# Wiki page: a minibinder against a Nocardioides PKD domain-containing protein

An exposed tryptophan is the most distinctive feature of this site: a broad aromatic surface, flanked by a histidine, a proline and an isoleucine. It belongs to a PKD domain-containing protein from Nocardioides, and the binder is a 66-residue minibinder. Both the structures and the verdicts on binding here are computed by a model, not measured at the bench.

Target sequence: MDSPTGYILQTVFAFGGGATDFSYGGPCTPSTPAAQPSLPSLVLRAFQRVPLPVSELSIQPPKGKTLVGLETIFSTKAAPFTKTLTLLNRQVQLRIRPASFVWHHGDGTTQPTDWAGKAWDHDDPDIDGYITHVFEHAGTVRPSVEVTWEADYRLGTGAWQPVNGTVTRQGPSTDLRIVEGQPVLNGY

Starting binder sequence: MKEFLKFLSTKDPSERLEVIMVLQEALFGDDPPEGPKEYIFKAPKSGQKYRLTIYPDESFELKPIN

The tryptophan is the target's Trp120. In the starting model, Leu17 and Met21 on the binder's second helix pack against it. Further along that helix, Leu23, Gln24, Leu27 and Phe28 cover the target's Pro61 and Leu67, while Arg16 pairs with the target's Glu71. On the binder's third strand, the backbone of Phe60 hydrogen-bonds with the backbone of the target's Gln182 and Val184. Each round below mutates the parent sequence, meaning the best design so far.

1. Round 1 combines R16F and L27I, both on helix 2. Arg16 forms a salt bridge with the target's Glu71, and Leu27 packs on its Leu67. With both mutations in place, the target is predicted to be engaged far worse than by the parent sequence, which is kept. The model finds no trustworthy placement for the variant, so there are no new contacts to read. Phenylalanine cannot answer the charge of Glu71, a likely part of the problem, but the two mutations are not separated.

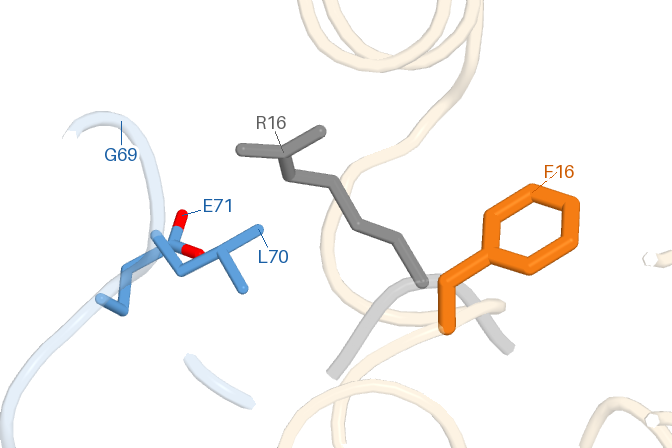
R16F beside the target's Gly69, Leu70 and Glu71, with the old side chain in gray, the new one in orange and the target in blue. The close-ups each come from a single predicted structure, whose polar contacts are dashed; a bond that most other predictions lack is treated as absent in the text.

2. Round 2 pairs R16K with M21L. Arg16 again starts from its salt bridge with Glu71; Met21 packs on the target's Gln60, Ile73 and Trp120. The double mutant is predicted to grip the target less tightly, and the parent sequence stays. Lys16 keeps the salt bridge, but Leu21 keeps only Trp120. Elsewhere, Glu18 loses its contacts with the target's His122. The shorter reach of Leu21 may contribute, though the pair cannot be untangled.

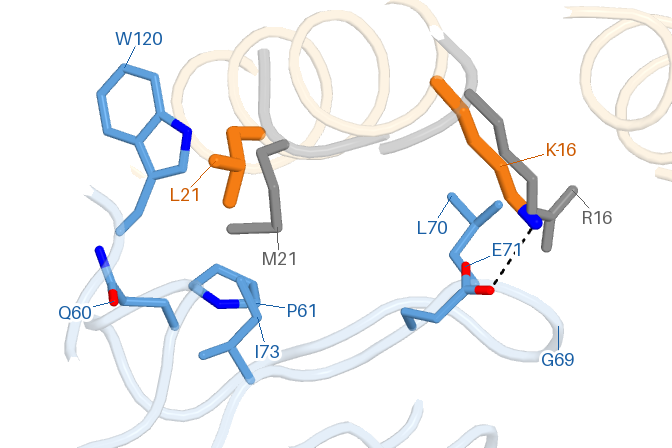
R16K and M21L near the target's Glu71, Ile73 and Trp120.

3. Round 3 makes one mutation, E25N, on helix 2, where Glu25 hydrogen-bonds to the target's His122. On our reading of the model, E25N is a gain for predicted binding, and it is carried into the parent sequence. Asn25 gives up the histidine bond and only grazes the target's Pro61, Pro62 and Trp120, while the binder's Glu61 gains a hydrogen bond to Asn186. An uncharged side chain may sit more easily beside prolines and an aromatic ring, but such light contacts do not fully explain the gain.

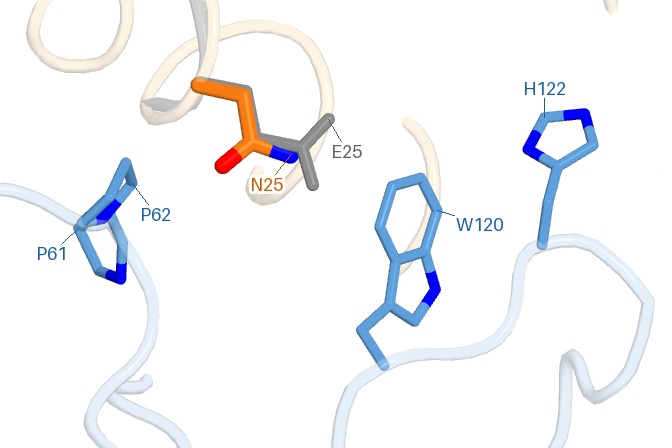
E25N near the target's Pro61, Pro62, Trp120 and His122.

4. Round 4 tests Q24V. Gln24 packs on the target's Pro61, Leu67 and Leu70, and its side chain hydrogen-bonds to Thr66 and to the backbone of Leu67 and Glu71. The model suggests that Q24V leaves affinity far lower than before, so the parent sequence is unchanged. Val24 still packs on Pro61 and Leu67 but has no polar group with which to replace those hydrogen bonds, the likeliest reason for the drop.

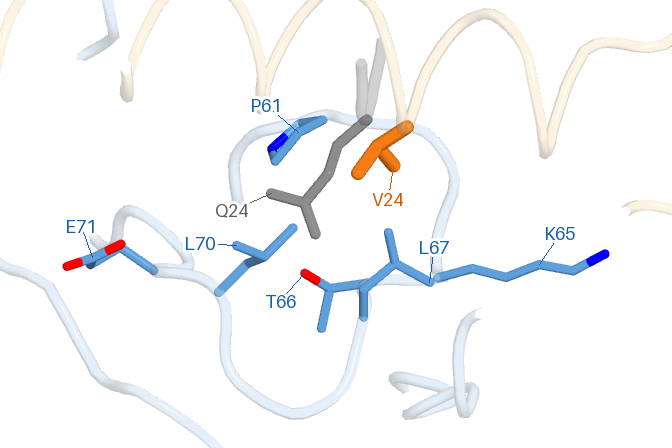
Q24V against the target's Pro61, Thr66, Leu67, Leu70 and Glu71.

5. Round 5 tests L23N, also on helix 2. Leu23 packs on the target's Leu67. With L23N in place, the target is predicted to be engaged far worse than by the parent sequence, which is retained. The model cannot settle on a pose, so no replacement contacts can be described. Placing a polar amide where leucine met leucine is a plausible cause.

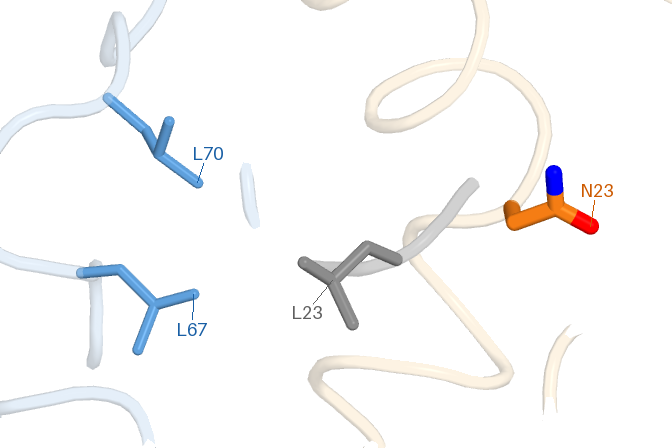
L23N, laid onto the parent's pose, near the target's Leu67 and Leu70.

6. Round 6 combines L8V on helix 1 with L27V on helix 2. Leu8 lightly touches the target's Leu70; Leu27 packs on Leu67. The double mutant is predicted to grip the target far less tightly, and the parent sequence stands. Neither valine holds a steady contact with the target. Phe28 also loses Pro61, although Asp30 gains a salt bridge with Lys63. Valine's smaller side chain probably leaves Leu67 less well covered, but the share of each mutation is unknown.

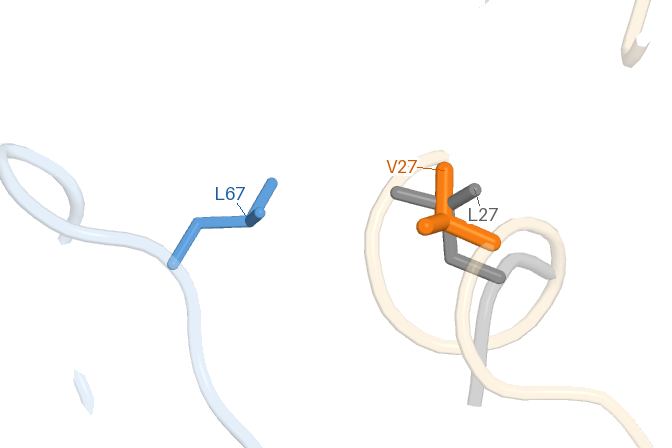
L27V at the target's Leu67.

7. Round 7 combines R16I and L17M. Arg16 holds its salt bridge with the target's Glu71, while Leu17 packs on Trp120, Pro125, Ile127 and Tyr130. As we see it, the pair is a large loss for predicted binding, and neither mutation is kept. No reliable pose emerges. Isoleucine cannot pair with Glu71's charge, which may matter here; the effect of L17M cannot be judged separately.

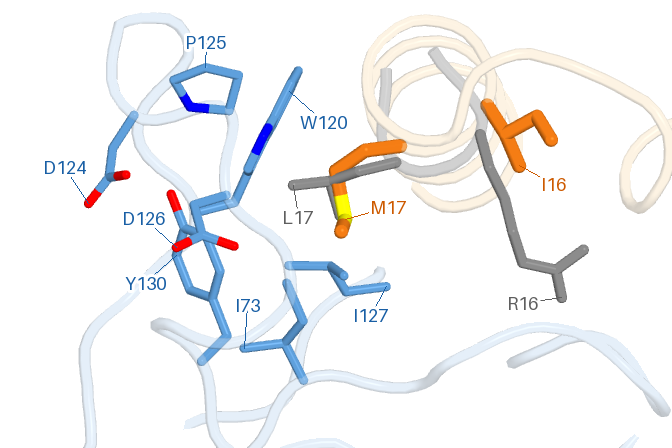
R16I and L17M, laid onto the parent's pose, near the target's Trp120, Pro125, Ile127 and Tyr130.

8. Round 8 combines L17K and L23F. Leu17 starts with the same four partners, Trp120, Pro125, Ile127 and Tyr130, and Leu23 packs on the target's Leu67. The model suggests that the two mutations leave affinity far lower than before; the parent sequence remains. Lys17 keeps only Trp120, whereas Phe23 holds Leu67 and adds Leu70. A charged side chain is probably a poor fit for the largely nonpolar surface around Trp120, though L23F may also play a part.

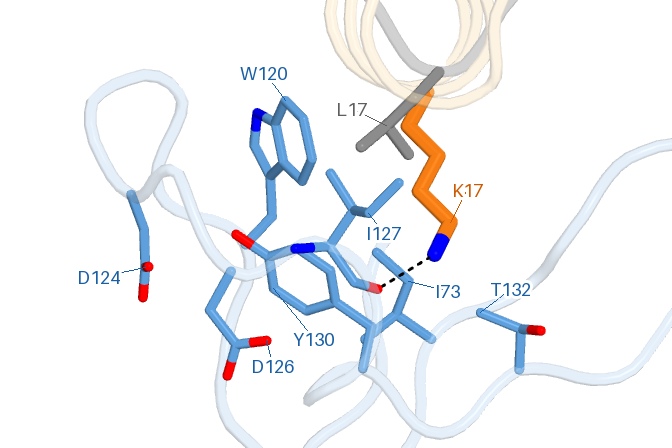
L17K near the target's Trp120, Ile127 and Tyr130.

9. Round 9 tests S59N on strand 3, where Ser59 packs on the target's Gln182. With S59N in place, the target is predicted to be engaged worse than by the parent sequence, which stays. Asn59 still packs on Gln182, and the model even gains a salt bridge from Asp30 to Lys63 and a backbone hydrogen bond between Glu58 and Gln182. The contacts do not explain the decline.

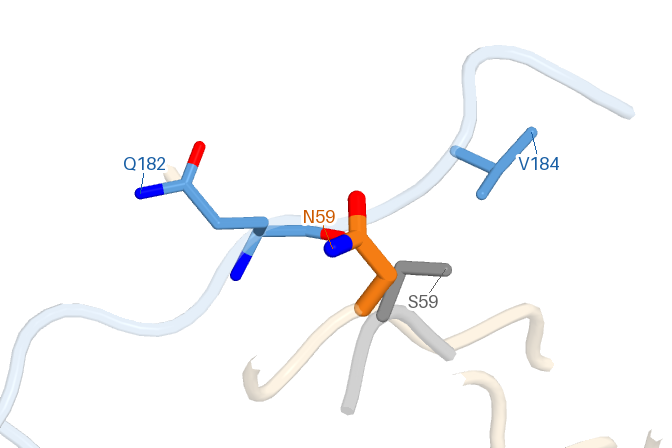
S59N beside the target's Gln182 and Val184.

10. Round 10 combines E3M on helix 1 with E61T on strand 3. Glu3 only brushes the target's Leu185; Glu61 packs on Val184 and Asn186 and hydrogen-bonds to Asn186. This version is predicted to grip the target far less tightly, so the parent sequence is kept. The pose is not trustworthy. Threonine is shorter than glutamate and may not reach Asn186, but the result belongs to the pair.

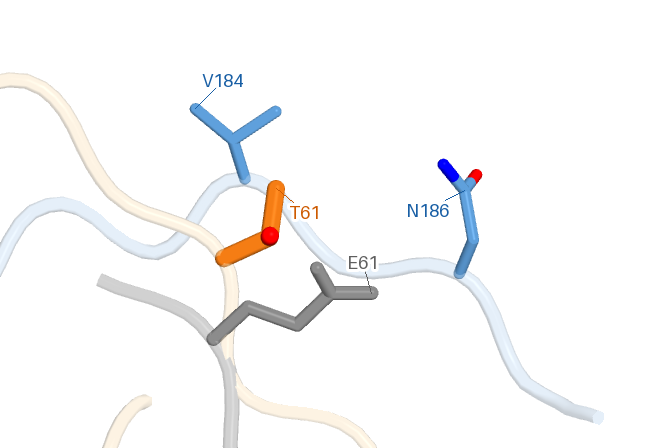
E61T near the target's Val184 and Asn186.

11. Round 11 tests Y55I on strand 2, where Tyr55 packs on the target's Val184. On our reading, Y55I is a loss for predicted binding, and the parent sequence is unchanged. Ile55 makes only slight contact with Val184. Phe4 gains Leu70 and Asp30 gains a salt bridge with Lys63, evidently without making up the difference. The loss of tyrosine's larger aromatic surface is the likely reason.

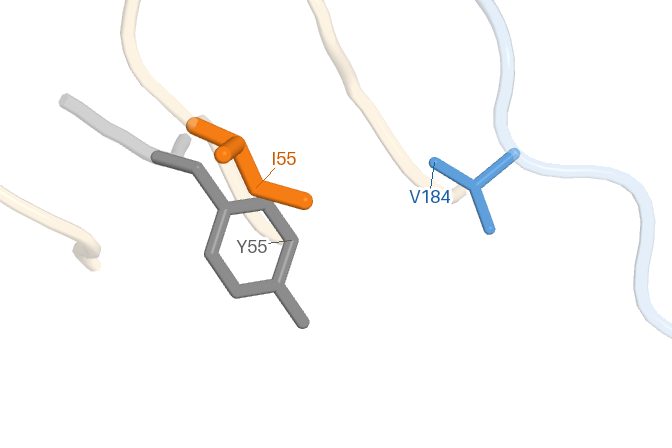
Y55I at the target's Val184.

12. Round 12 combines E3Y with M21L. Glu3 grazes the target's Leu185, and Met21 packs on Gln60, Ile73 and Trp120. The model suggests that the pair leaves affinity far lower than before, and the parent sequence stays. Without a dependable pose, the contacts offer no explanation, and neither mutation can be singled out.

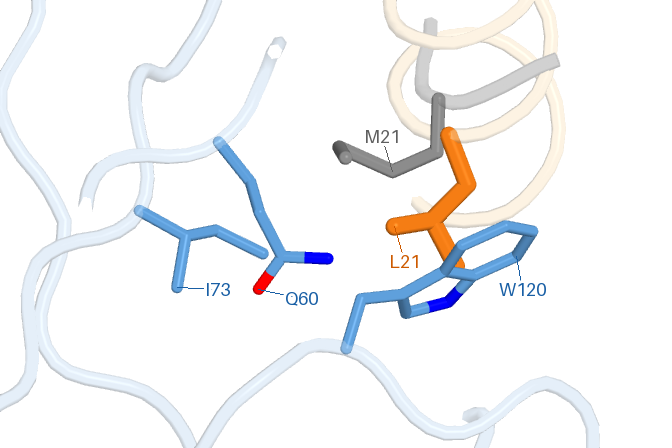
M21L, laid onto the parent's pose, near the target's Gln60, Ile73 and Trp120.

13. Round 13 combines E18L and I20V on helix 2. Glu18 packs on the target's Trp120 and hydrogen-bonds to His122; Ile20 packs on Leu70 and Glu71. With both in place, the target is predicted to be engaged better than by the parent sequence, and both are carried forward. Leu18 packs on Trp120, His122 and Pro125, while Val20 keeps both of its partners. Added nonpolar contact from Leu18 is a plausible source of the gain, but the mutations are not tested apart.

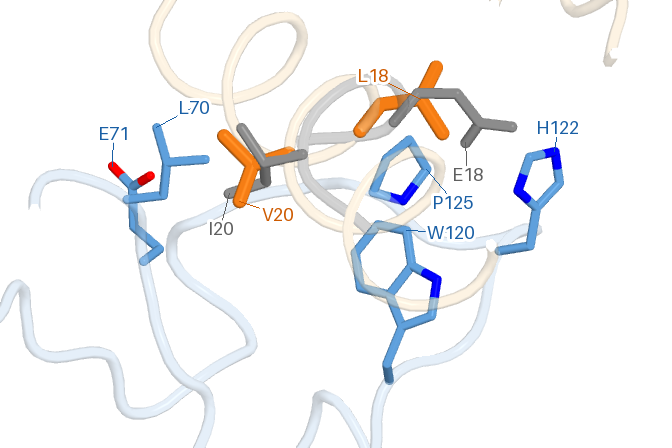
E18L and I20V near the target's Leu70, Glu71, Trp120, His122 and Pro125.

14. Round 14 tests R16N alone. Arg16 now packs on and forms a salt bridge with the target's Glu71, and its side chain also hydrogen-bonds to the backbone of Gly69. The R16N form is predicted to grip the target less tightly, and the parent sequence holds. Asn16 keeps no steady contact. It is shorter and uncharged, so it probably cannot replace the salt bridge.

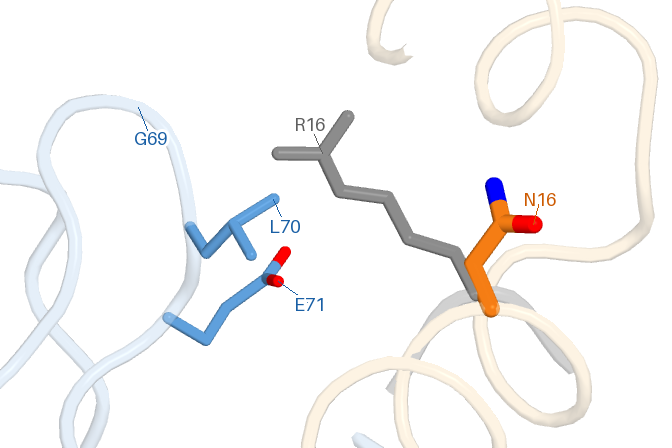
R16N beside the target's Gly69, Leu70 and Glu71.

15. Round 15 combines M21P on helix 2 with L62I on strand 3. Met21 packs on the target's Gln60, Pro61, Ile73 and Trp120; the backbone of Leu62 hydrogen-bonds to Tyr188. As we see it, the pair is a large loss for predicted binding, and the parent sequence remains. Pro21 touches only Trp120 and His122, and Ile62 has no steady contact. Proline commonly disrupts helices, which may be a factor, but L62I could contribute too.

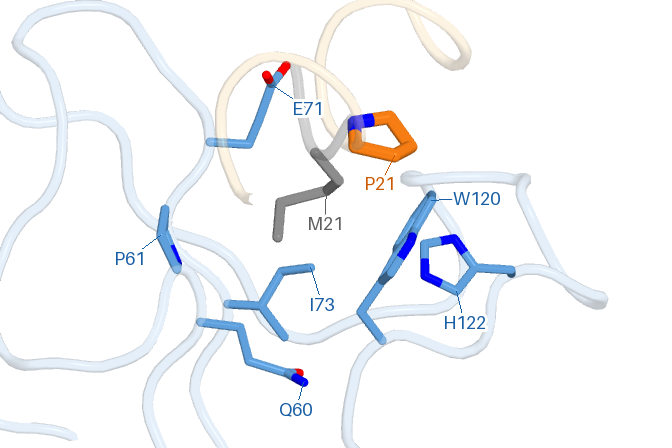
M21P near the target's Gln60, Pro61, Ile73, Trp120 and His122.

16. Round 16 tests D30E in a loop, where Asp30 lightly touches the target's Lys63. The model suggests that D30E leaves affinity about where it was, and the parent sequence is kept. Glu30 makes no steady contact, and the neighboring Gly29 loses its backbone hydrogen bond to Lys63. The negative charge is preserved, and the original contact was slight, which may be why little changes.

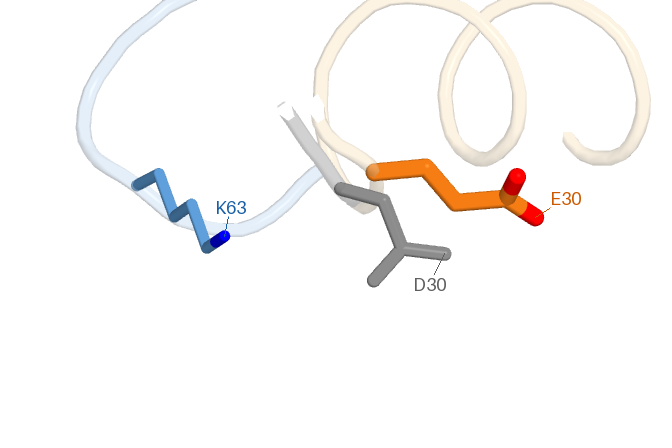
D30E near the target's Lys63.

17. Round 17 combines L17F with E61Y. Leu17 packs on the target's Glu71, Ile73, Trp120, Ile127 and Tyr130; Glu61 packs on and hydrogen-bonds to Asn186. With both in place, the target is predicted to be engaged about as well as by the parent sequence, which is not replaced. Phe17 keeps all five partners and adds Pro125 and Thr132, while Tyr61 trades Asn186 for Val184. Gains at one position may offset losses at the other.

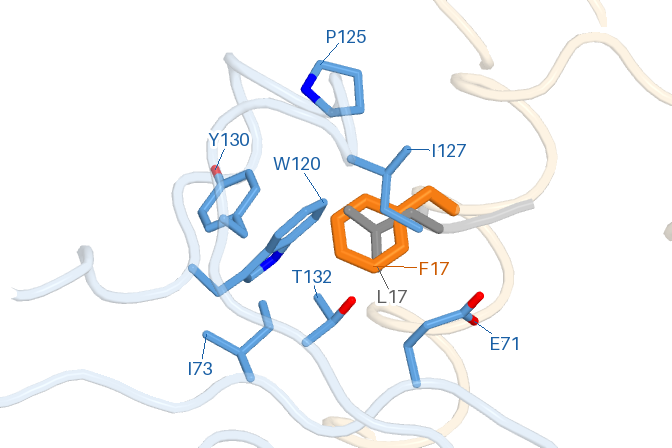
L17F among the target's Glu71, Ile73, Trp120, Pro125, Ile127, Tyr130 and Thr132.

The best design overall is therefore the parent sequence set in round 13, carrying E25N, E18L and I20V. It is predicted to bind far better than the starting design.

Final binder sequence: MKEFLKFLSTKDPSERLLVVMVLQNALFGDDPPEGPKEYIFKAPKSGQKYRLTIYPDESFELKPIN

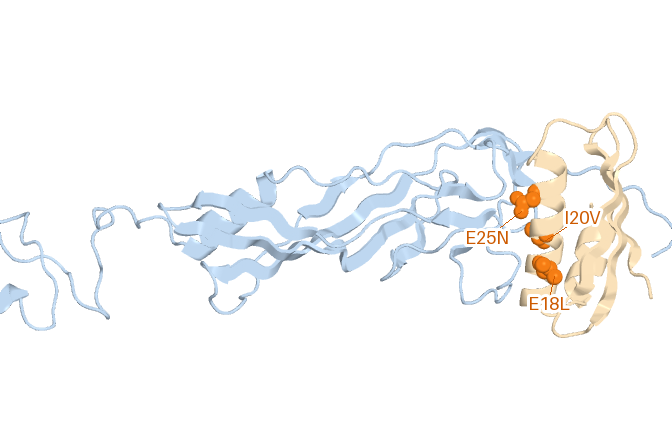
The whole final complex, with the target in pale blue, the binder in pale orange and the side chains that differ from the start as orange spheres.

**What this target wants from a binder**

The predictions favor a helix that lays nonpolar side chains over Trp120 and its neighbors. Position 17 suits a large nonpolar residue: leucine works, and phenylalanine is tolerated alongside E61Y, while lysine appears in a losing pair. Leucine at 18 comes with a gain, shared with I20V. Methionine at 21 remains the safest choice, since every replacement tried there loses, though always with a partner mutation.

Around Leu67, the predictions favor leucine at 23 over asparagine, and glutamine at 24, whose side chain combines packing with hydrogen bonds. Leucine at 27 is also the cautious choice, though its replacements are never tested alone. Opposite Glu71, position 16 calls for a positive charge and arginine is the best supported; asparagine loses on its own, and lysine keeps the salt bridge but is tested only with M21L.

On the strands, tyrosine at 55 and serine at 59 are favored over the single replacements tried. Asparagine at 25 is favored over glutamate, and position 30 accepts either acidic residue. The main things to avoid are losing the charge at 16, losing the hydrogen-bonding side chain at 24 and putting polar groups where the target offers leucine.